Substitutions in a minibinder directed at endoribonuclease YbeY

This site on endoribonuclease YbeY from Bacillota posed the problem of covering nonpolar side chains set among charged ones. The target's strands presented several carboxylates, flanked by a helical surface and a loop that each mixed hydrophobic and ionizable groups.

Target sequence: MEILIDNQNNLIKLDEKFEEQIQNAIKTSLEHLGYGLNYEISISIVNEEEIRKLNKEYRNNDSVTDVLSFPLFEREDIPEEGMLGDIVICVERVKEQAKDFNHSEERELIYLTVHSLLHLLGYDHIEEDDKLEMRTKEKEIMKKLGIFKNEKL

Starting 64-residue binder: QYDRRAFFGIALYQLAKRHPEMRERFMELTAAGSSSLDAAETVFREAGESLDDALEAVRALARQ

Predicted structure:
């Protein structure tokens, strides 16, 4: 399992403990969903202007968002090993959402990582049945991580 | 190392939108045992594009 965390300009405080928590969140998610661990994932921490430009250019949506995910595969095509895709996380939205939900910034970034990983694995929330499935998986994973309680996802 | 793989998925995702056949070609190469990097370089080259140029374009946009 190889997780690249691109934290240019130190937009987040990323110590060894927190990096281990991010890696553990991904490991727990993969195991919960029945996958092996021989995957590569890129996580980029960006500011609002940076994610807006990516969202506009690659998703045709000229707005800030909390995360963007760029999966390489459909769920049925996910290989046993290799690159799954990119996760892009907006630091300002992590901070705002952590404050709004009365959570640590670390907890909020872990949640967005799990949420984005599900997108890389082919989950979505366009249709109601798909939304329920994805939310159920998110809650189960977050419970296994011991991070969470009553907060709405 | 870190910079090399940053935005790697975006570059491949965009190539597949421009050249839909390259998604299946990438999967074929990885199933045959190619690394993700080698497979990406191959499909970019077969499409007449450069992986490094694509990564630089994403970085220039995202990391001004």
């Amino acid at each position: 399992m190889e997780i690249l965390i691109d934290n240019q300009n130190n937009l987040i405080k990323l110590d060894e403990k927190f990096e281990e928590q991010i890696q553990n969140a991904i490991k727990t998610s993969l195991e919960h969903l029945g996958y092996g661990l021989n995957y590569e994932i890129s996580i980029s921490i960006v500011n609002e202007e940076e994610i807006r430009k990516l969202n506009k250019e690659y998703r045709n949506n000229d707005s800030v968002t909390d995360v963007l995910s760029f999966p390489l595969f459909e769920r049925e095509d996910i290989p046993e090993e290799g690159m799954l895709g990119d996760i892009v996380i907006c630091v300002e939205r992590v901070k705002e959402q952590a404050k709004d939900f009365n959570h640590s910034e670390e907890r909020e970034l872990i949640y967005l990582t799990v949420h984005s990983l599900l997108h890389l694995l082919g989950y979505d929330h366009i249709e109601e049945d798909d939304k329920l499935e994805m939310r159920t998986k998110e809650k189960e994973i977050m419970k296994k991580l011991g991070i969470f309680k009553n907060e709405k996802l | 190392q870190y910079d090399r793989r940053a935005f790697f998925g975006i570059a491949l995702y965009q190539l597949a939108k421009r050249h839909p056949e390259m998604r299946e070609r990438f999967m074929e190469l990885t199933a045959a045992g190619s690394s993700s990097l080698d497979a990406a370089e191959t499909v970019f080259r077969e499409a007449g594009e450069s992986l490094d140029d694509a990564l630089e374009a994403v970085r220039a946009l995202a990391r001004q």

All structures and outcomes were computed, and no affinity was measured. Each candidate was made from, and compared with, the current lead, initially the starting design. Substituted residues belong to the binder and their contact partners to the target.

1. Asp3Tyr + Leu61Gln replaced a loop residue with no steady partner and a helix 4 leucine lying against target Lys53, Leu54, Glu57 and Tyr58. The pair seemed to hurt predicted binding greatly. Tyr3 reached Gln8, while Gln61 kept Glu57 and hydrogen-bonded to Tyr58 but left Lys53 and Leu54. Lost nonpolar cover may have contributed.

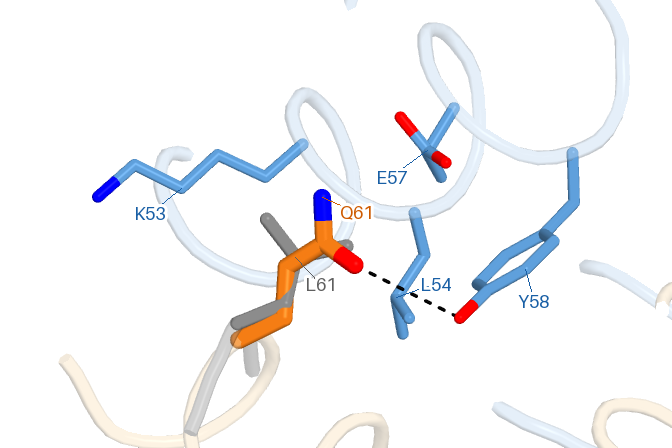
Leu61Gln beside target Lys53, Leu54, Glu57 and Tyr58, with the old side chain gray, the new one orange and target residues blue. Each close-up shows one of several predicted models, with close polar atoms joined by dashes; a bond that most other predictions lack is treated as absent in the text.

2. Phe26Glu altered a helix 2 residue resting on target Phe73. Once it was introduced, the design became a much weaker predicted binder. Glu26 could not be placed reliably, but a carboxylate would plausibly be a poor partner for that ring.

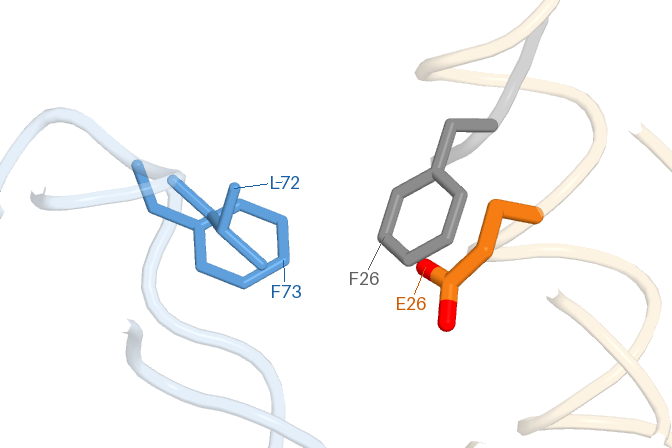
Phe26Glu beside target Leu72 and Phe73.

3. Tyr2Gln changed a loop residue lacking persistent target contact. Where it was made, predicted affinity slipped. Gln2 hydrogen-bonded to Gln8 and binder Arg23 met target Phe73, gains that did not explain the decline.

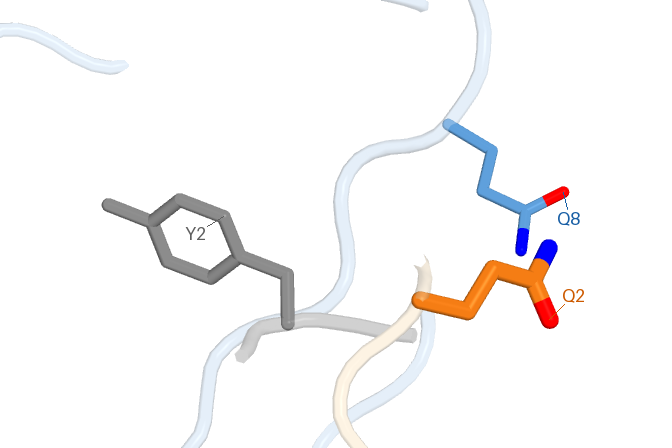
Tyr2Gln near target Gln8, with the old binder superposed on the new pose.

4. Phe7Leu exchanged a helix 1 ring that lay against target Ser44. With it, the binder's modelled hold loosened. Leu7 still touched Ser44, so the contacts offered no clear cause, although leucine may have filled the space less well.

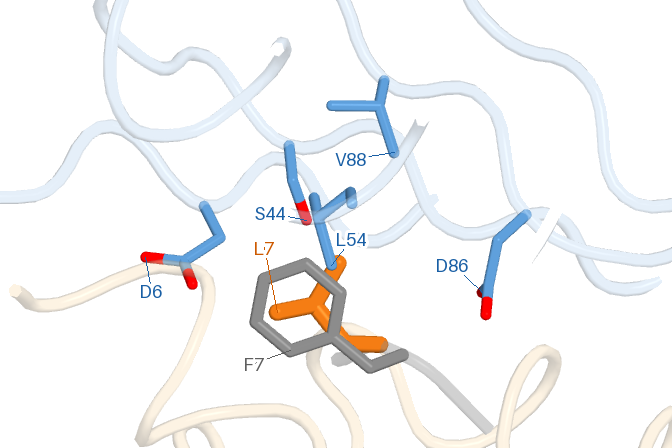
Phe7Leu among target Asp6, Ser44, Leu54 and Asp86.

5. Phe7Gln + Ala62Lys changed the same ring and a helix 4 alanine touching target Leu54. According to the model, the pair likely diminished binding. Gln7 hydrogen-bonded to Asp6, and Lys62 added a salt bridge to Asp6 and a hydrogen bond to Ser44, but binder Phe8 lost its backbone bond to Asp86. The new polar contacts perhaps failed to repay the cost of shedding water.

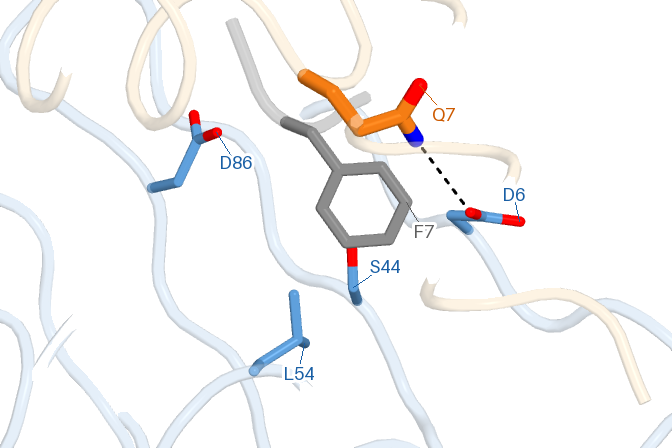
Phe7Gln near target Asp6 and Ser44.

6. Ala16Phe enlarged a helix 1 residue that had no regular partner. It seemed to help predicted binding greatly, and this candidate became the current lead. Phe16 reached Leu72, while binder Tyr13 gained contact with Arg59 and Pro71, and binder Arg23 with Phe73. The added bulk may have improved the seating of this whole face.

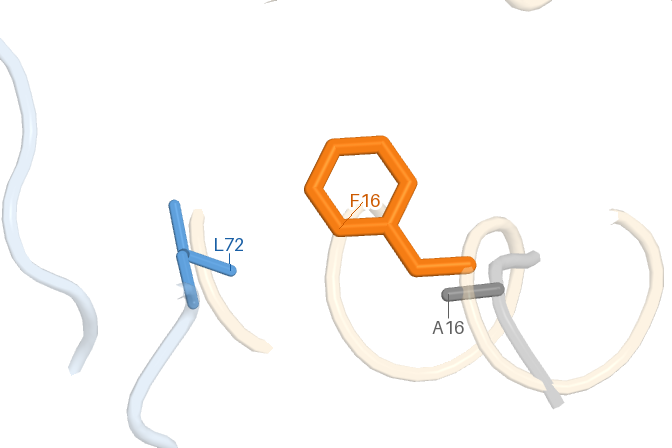
Ala16Phe beside target Leu72.

7. Ala6Ile + Phe8Leu + Phe26Trp changed residues touching target Asp6, Met83 and Phe73, respectively. Once these were introduced, the design became a tighter predicted binder and the current lead. All three kept those partners; Ile6 added a backbone hydrogen bond to Ser42, while position 8 lost one to Asp86. A better nonpolar fit was plausible, but no single substitution could be credited.

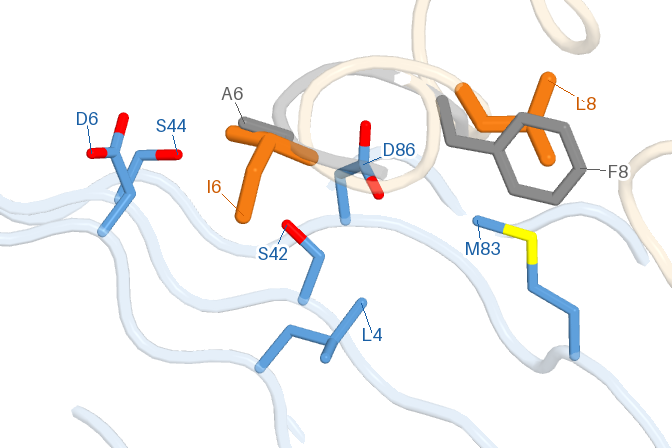
Ala6Ile and Phe8Leu near target Asp6, Ser42, Met83 and Asp86.

8. Phe7Tyr + Arg23Lys + Leu61Arg altered a ring now only grazing the target's strands, a helix 2 arginine bonded to Asp77 and the Leu72 backbone, and the leucine on the target's helical surface. Where these were made, computed affinity slipped. Tyr7 hydrogen-bonded to Gln8 and Lys23 kept both bonds. Arg61 formed a salt bridge with Glu57 but left Lys53 and Leu54, possibly a poor trade.

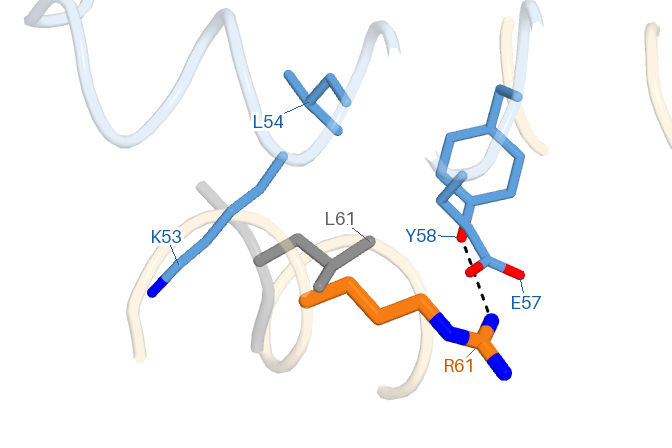
Leu61Arg beside target Lys53, Leu54, Glu57 and Tyr58.

9. Ile10Gln + Arg23Met replaced that arginine and a helix 1 isoleucine seated against target Tyr58, Phe70 and Asp86. With them, the modelled hold loosened sharply. Gln10 still met both rings, Met23 traded its polar bonds for contact with Phe73, and binder Tyr13 left Phe70. Burying an amide beside the aromatics was a likely cost.

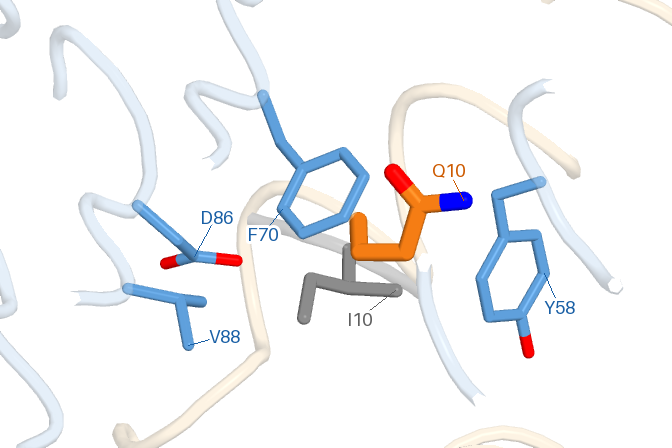
Ile10Gln among target Tyr58, Phe70 and Asp86.

10. Arg5Tyr + Ile6Thr + Ala62Asn changed a loop arginine paired with target Glu2 and touching Leu4, along with the residues on Asp6 and Leu54. By the model's account, the set likely diminished binding. Tyr5 made only glancing contacts, Thr6 kept its partners, and Asn62 shifted to Glu50. Losing the salt bridge may have mattered.

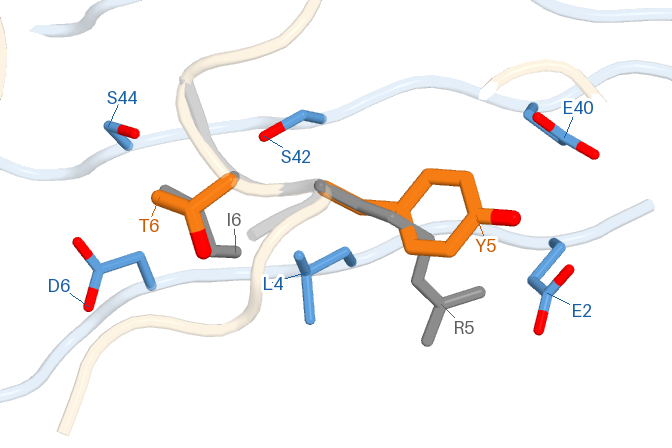
Arg5Tyr and Ile6Thr near target Glu2, Leu4, Asp6 and Ser42.

11. Arg5Pro + Leu61Gly replaced the partner of target Glu2 and the leucine spanning Lys53, Leu54, Glu57 and Tyr58. The pair seemed to hurt predicted binding. Pro5 had no lasting contact and Gly61 merely brushed Lys53, suggesting a loss of grip at separate edges of the site.

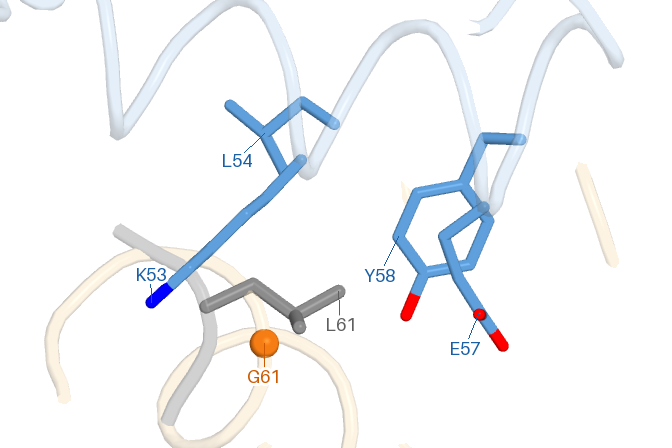
Leu61Gly beside target Lys53, Leu54, Glu57 and Tyr58.

12. Ile6Gly + Ile10Pro + Leu61Thr altered aliphatic residues on target Asp6, the Tyr58 and Phe70 rings, and the helical surface. Once these were introduced, the design became a weaker predicted binder. Thr61 kept most partners, but Gly6 lost the bond to Ser42, and Pro10, lacking an amide hydrogen, lost that to Asp86. Binder Leu8, Leu12 and Tyr13 also shed contacts, suggesting that helix 1 sat less snugly.

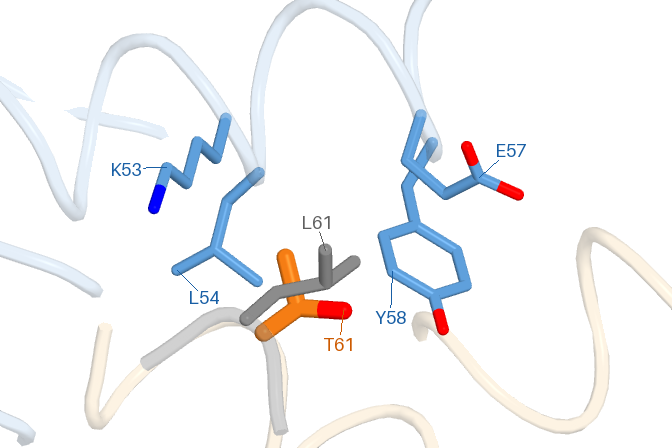
Leu61Thr beside target Lys53, Leu54, Glu57 and Tyr58.

13. Phe7Val + Ile10Val + Arg63Lys changed the lightly engaged ring, the isoleucine on target Tyr58 and Phe70, and a loop arginine paired with Asp6. Where these were made, predicted affinity fell steeply. Val7 gained a backbone bond to Asp86 and Val10 kept its partners, but Lys63 lost the salt bridge. That loss and the reduced nonpolar volume were both possible causes.

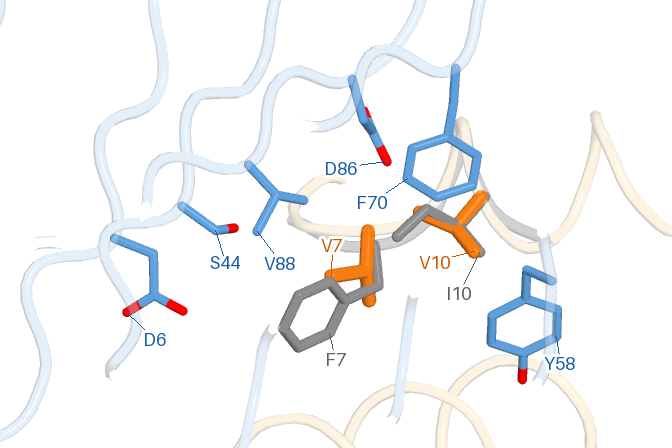
Ile10Val and Phe7Val near target Ser44, Tyr58, Phe70 and Asp86.

14. Ile10Tyr + Ser36Asp + Ala62Asn replaced the same isoleucine, a helix 3 serine hydrogen-bonded to target Glu40, and the alanine on Leu54. With them, the modelled hold loosened greatly. Tyr10 exchanged Tyr58 for Leu54, Asn62 added Glu50, and Asp36 lay close to Glu40. Charge repulsion and crowding by the larger ring may both have contributed.

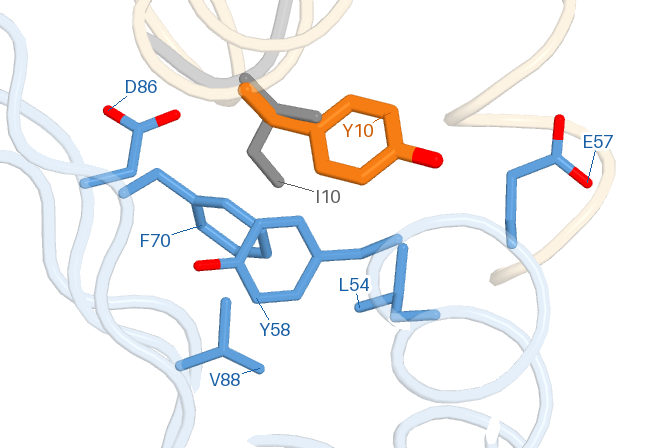
Ile10Tyr among target Leu54, Tyr58, Phe70 and Asp86.

15. Phe16Leu + Val58Ser changed the ring on target Leu72 and a helix 4 valine on target Tyr58. According to the model, the pair likely had little effect on binding, and it was not kept. Leu16 left Leu72, but Ser58 hydrogen-bonded to Tyr58, and binder Met27 and Thr30 reached Asp77 and Pro79, perhaps compensating.

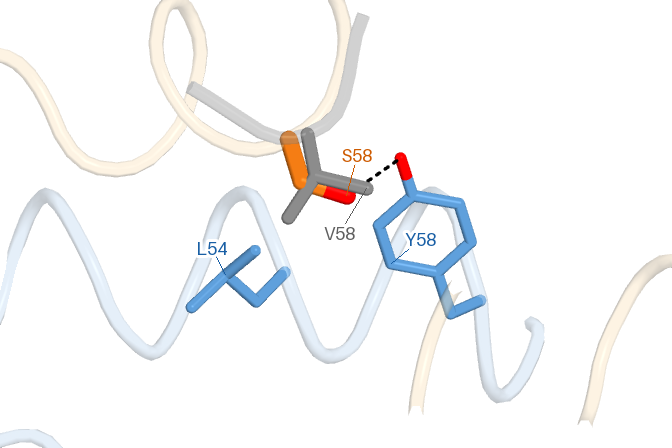
Val58Ser beside target Leu54 and Tyr58.

16. Gly9Ser + Arg23Lys altered a helix 1 glycine whose backbone bonded to target Asp86, and the arginine linked to Leu72 and Asp77. The pair seemed to hurt predicted binding. Ser9 added hydrogen bonds to Asp86, but Lys23 largely disengaged, and binder contacts with Met83 and Phe70 were lost elsewhere. Even a small side chain at position 9 may have displaced its neighbours.

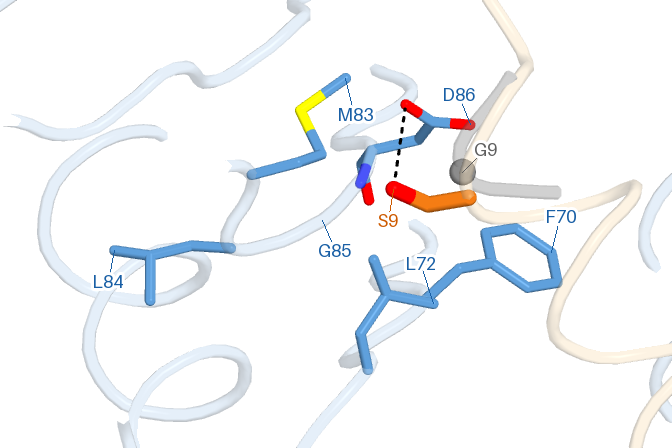
Gly9Ser near target Leu72, Gly85 and Asp86.

17. Phe16His + Arg23Met + Val58Ile changed partners of target Leu72, Asp77 and Tyr58, respectively. Once these were introduced, predicted binding was neither clearly tighter nor weaker, and the current lead stood. His16 had no steady partner, Met23 lay against Leu72 and Phe73, and Ile58 kept Tyr58. New nonpolar contact may have offset the lost salt bridge.

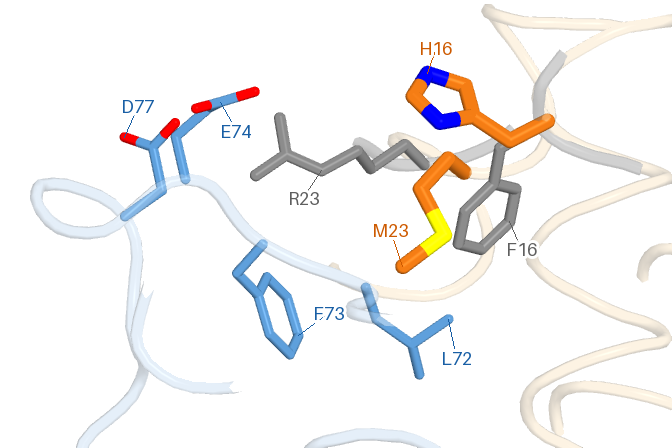
Arg23Met and Phe16His near target Leu72, Phe73 and Asp77.

18. Gly9Met changed only the glycine bonded to target Asp86. Where it was made, computed affinity dropped sharply. Met9 kept that bond and touched Leu72, Met83 and Gly85, but binder Tyr13 left Phe70 and binder Ser36 left Met83. As with serine, the side chain probably wedged the surfaces apart.

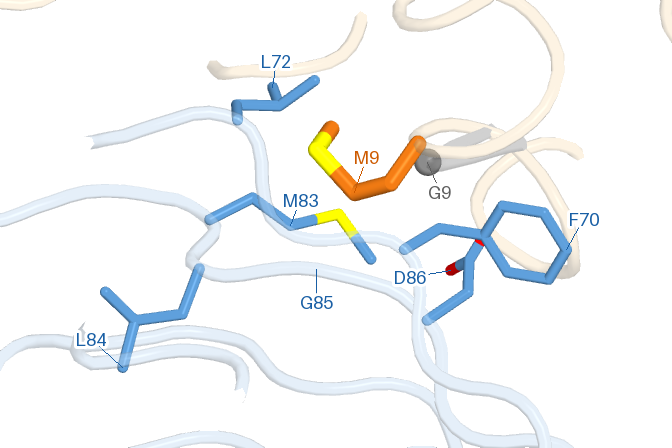
Gly9Met near target Phe70, Leu72, Met83 and Asp86.

19. Gln14Ala + Phe16Leu trimmed helix 1 residues resting on target Tyr58 and Leu72. By the model's account, the pair likely enhanced binding, and it was carried forward. Ala14 still met Tyr58; Leu16 left Leu72, while binder Met27 gained Asp77 and binder Thr30 gained Phe73 and Pro79. Helix 2 may have settled closer to the target's loop, although neither substitution was tested alone.

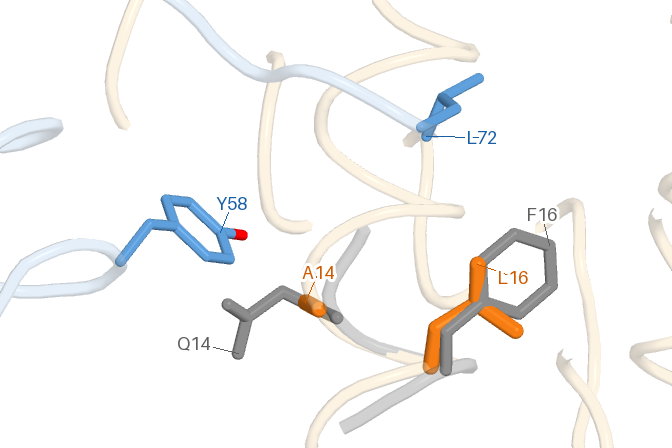
Gln14Ala and Phe16Leu near target Tyr58 and Leu72.

Candidate 19 was the best overall, with a confidently modelled interface and far better predicted binding than the start. Relative to the start, it carried Ala6Ile + Phe8Leu + Gln14Ala + Ala16Leu + Phe26Trp.

Final sequence: QYDRRIFLGIALYALLKRHPEMRERWMELTAAGSSSLDAAETVFREAGESLDDALEAVRALARQ

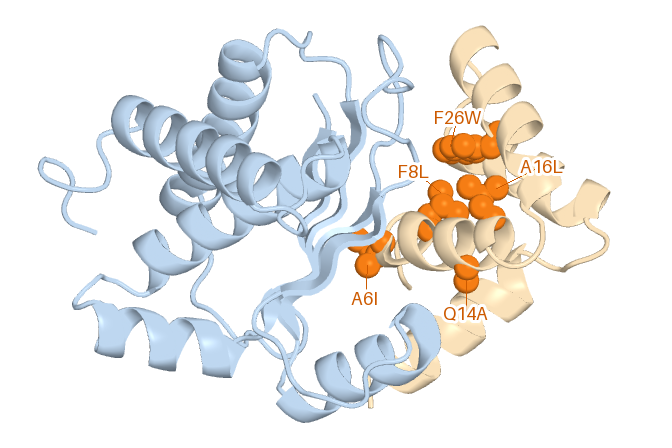
The final complex, with the target pale blue, the binder pale orange and side chains differing from the start as orange spheres.

The predictions favored a binder whose helix 1 lay close against the target, with the backbones of Gly9 and Ile10 bonded to target Asp86 and the isoleucine against target Tyr58 and Phe70. Around this center they favored nonpolar cover: binder Ile6 on Leu4, Leu8 on Met83, an aromatic residue at position 26 on Phe73, and Leu61 on the helical surface. Phenylalanine was preferred at position 7, and alanine sufficed at 14. Position 16 appeared to benefit from more bulk than alanine, without needing a ring or direct contact. At the rim, binder Arg5 and Arg63 complemented target Glu2 and Asp6, while binder positions 23 and 58 tolerated some variation.

The predictions disfavored a side chain at binder position 9 and a carboxylate at 26. They also disfavored an acid at 36 and every replacement tried for Arg5, Ile10, Leu61 or Arg63, although that evidence came only from combined substitutions. Added polar bonds generally did not improve predicted binding when they came at the expense of close nonpolar fit.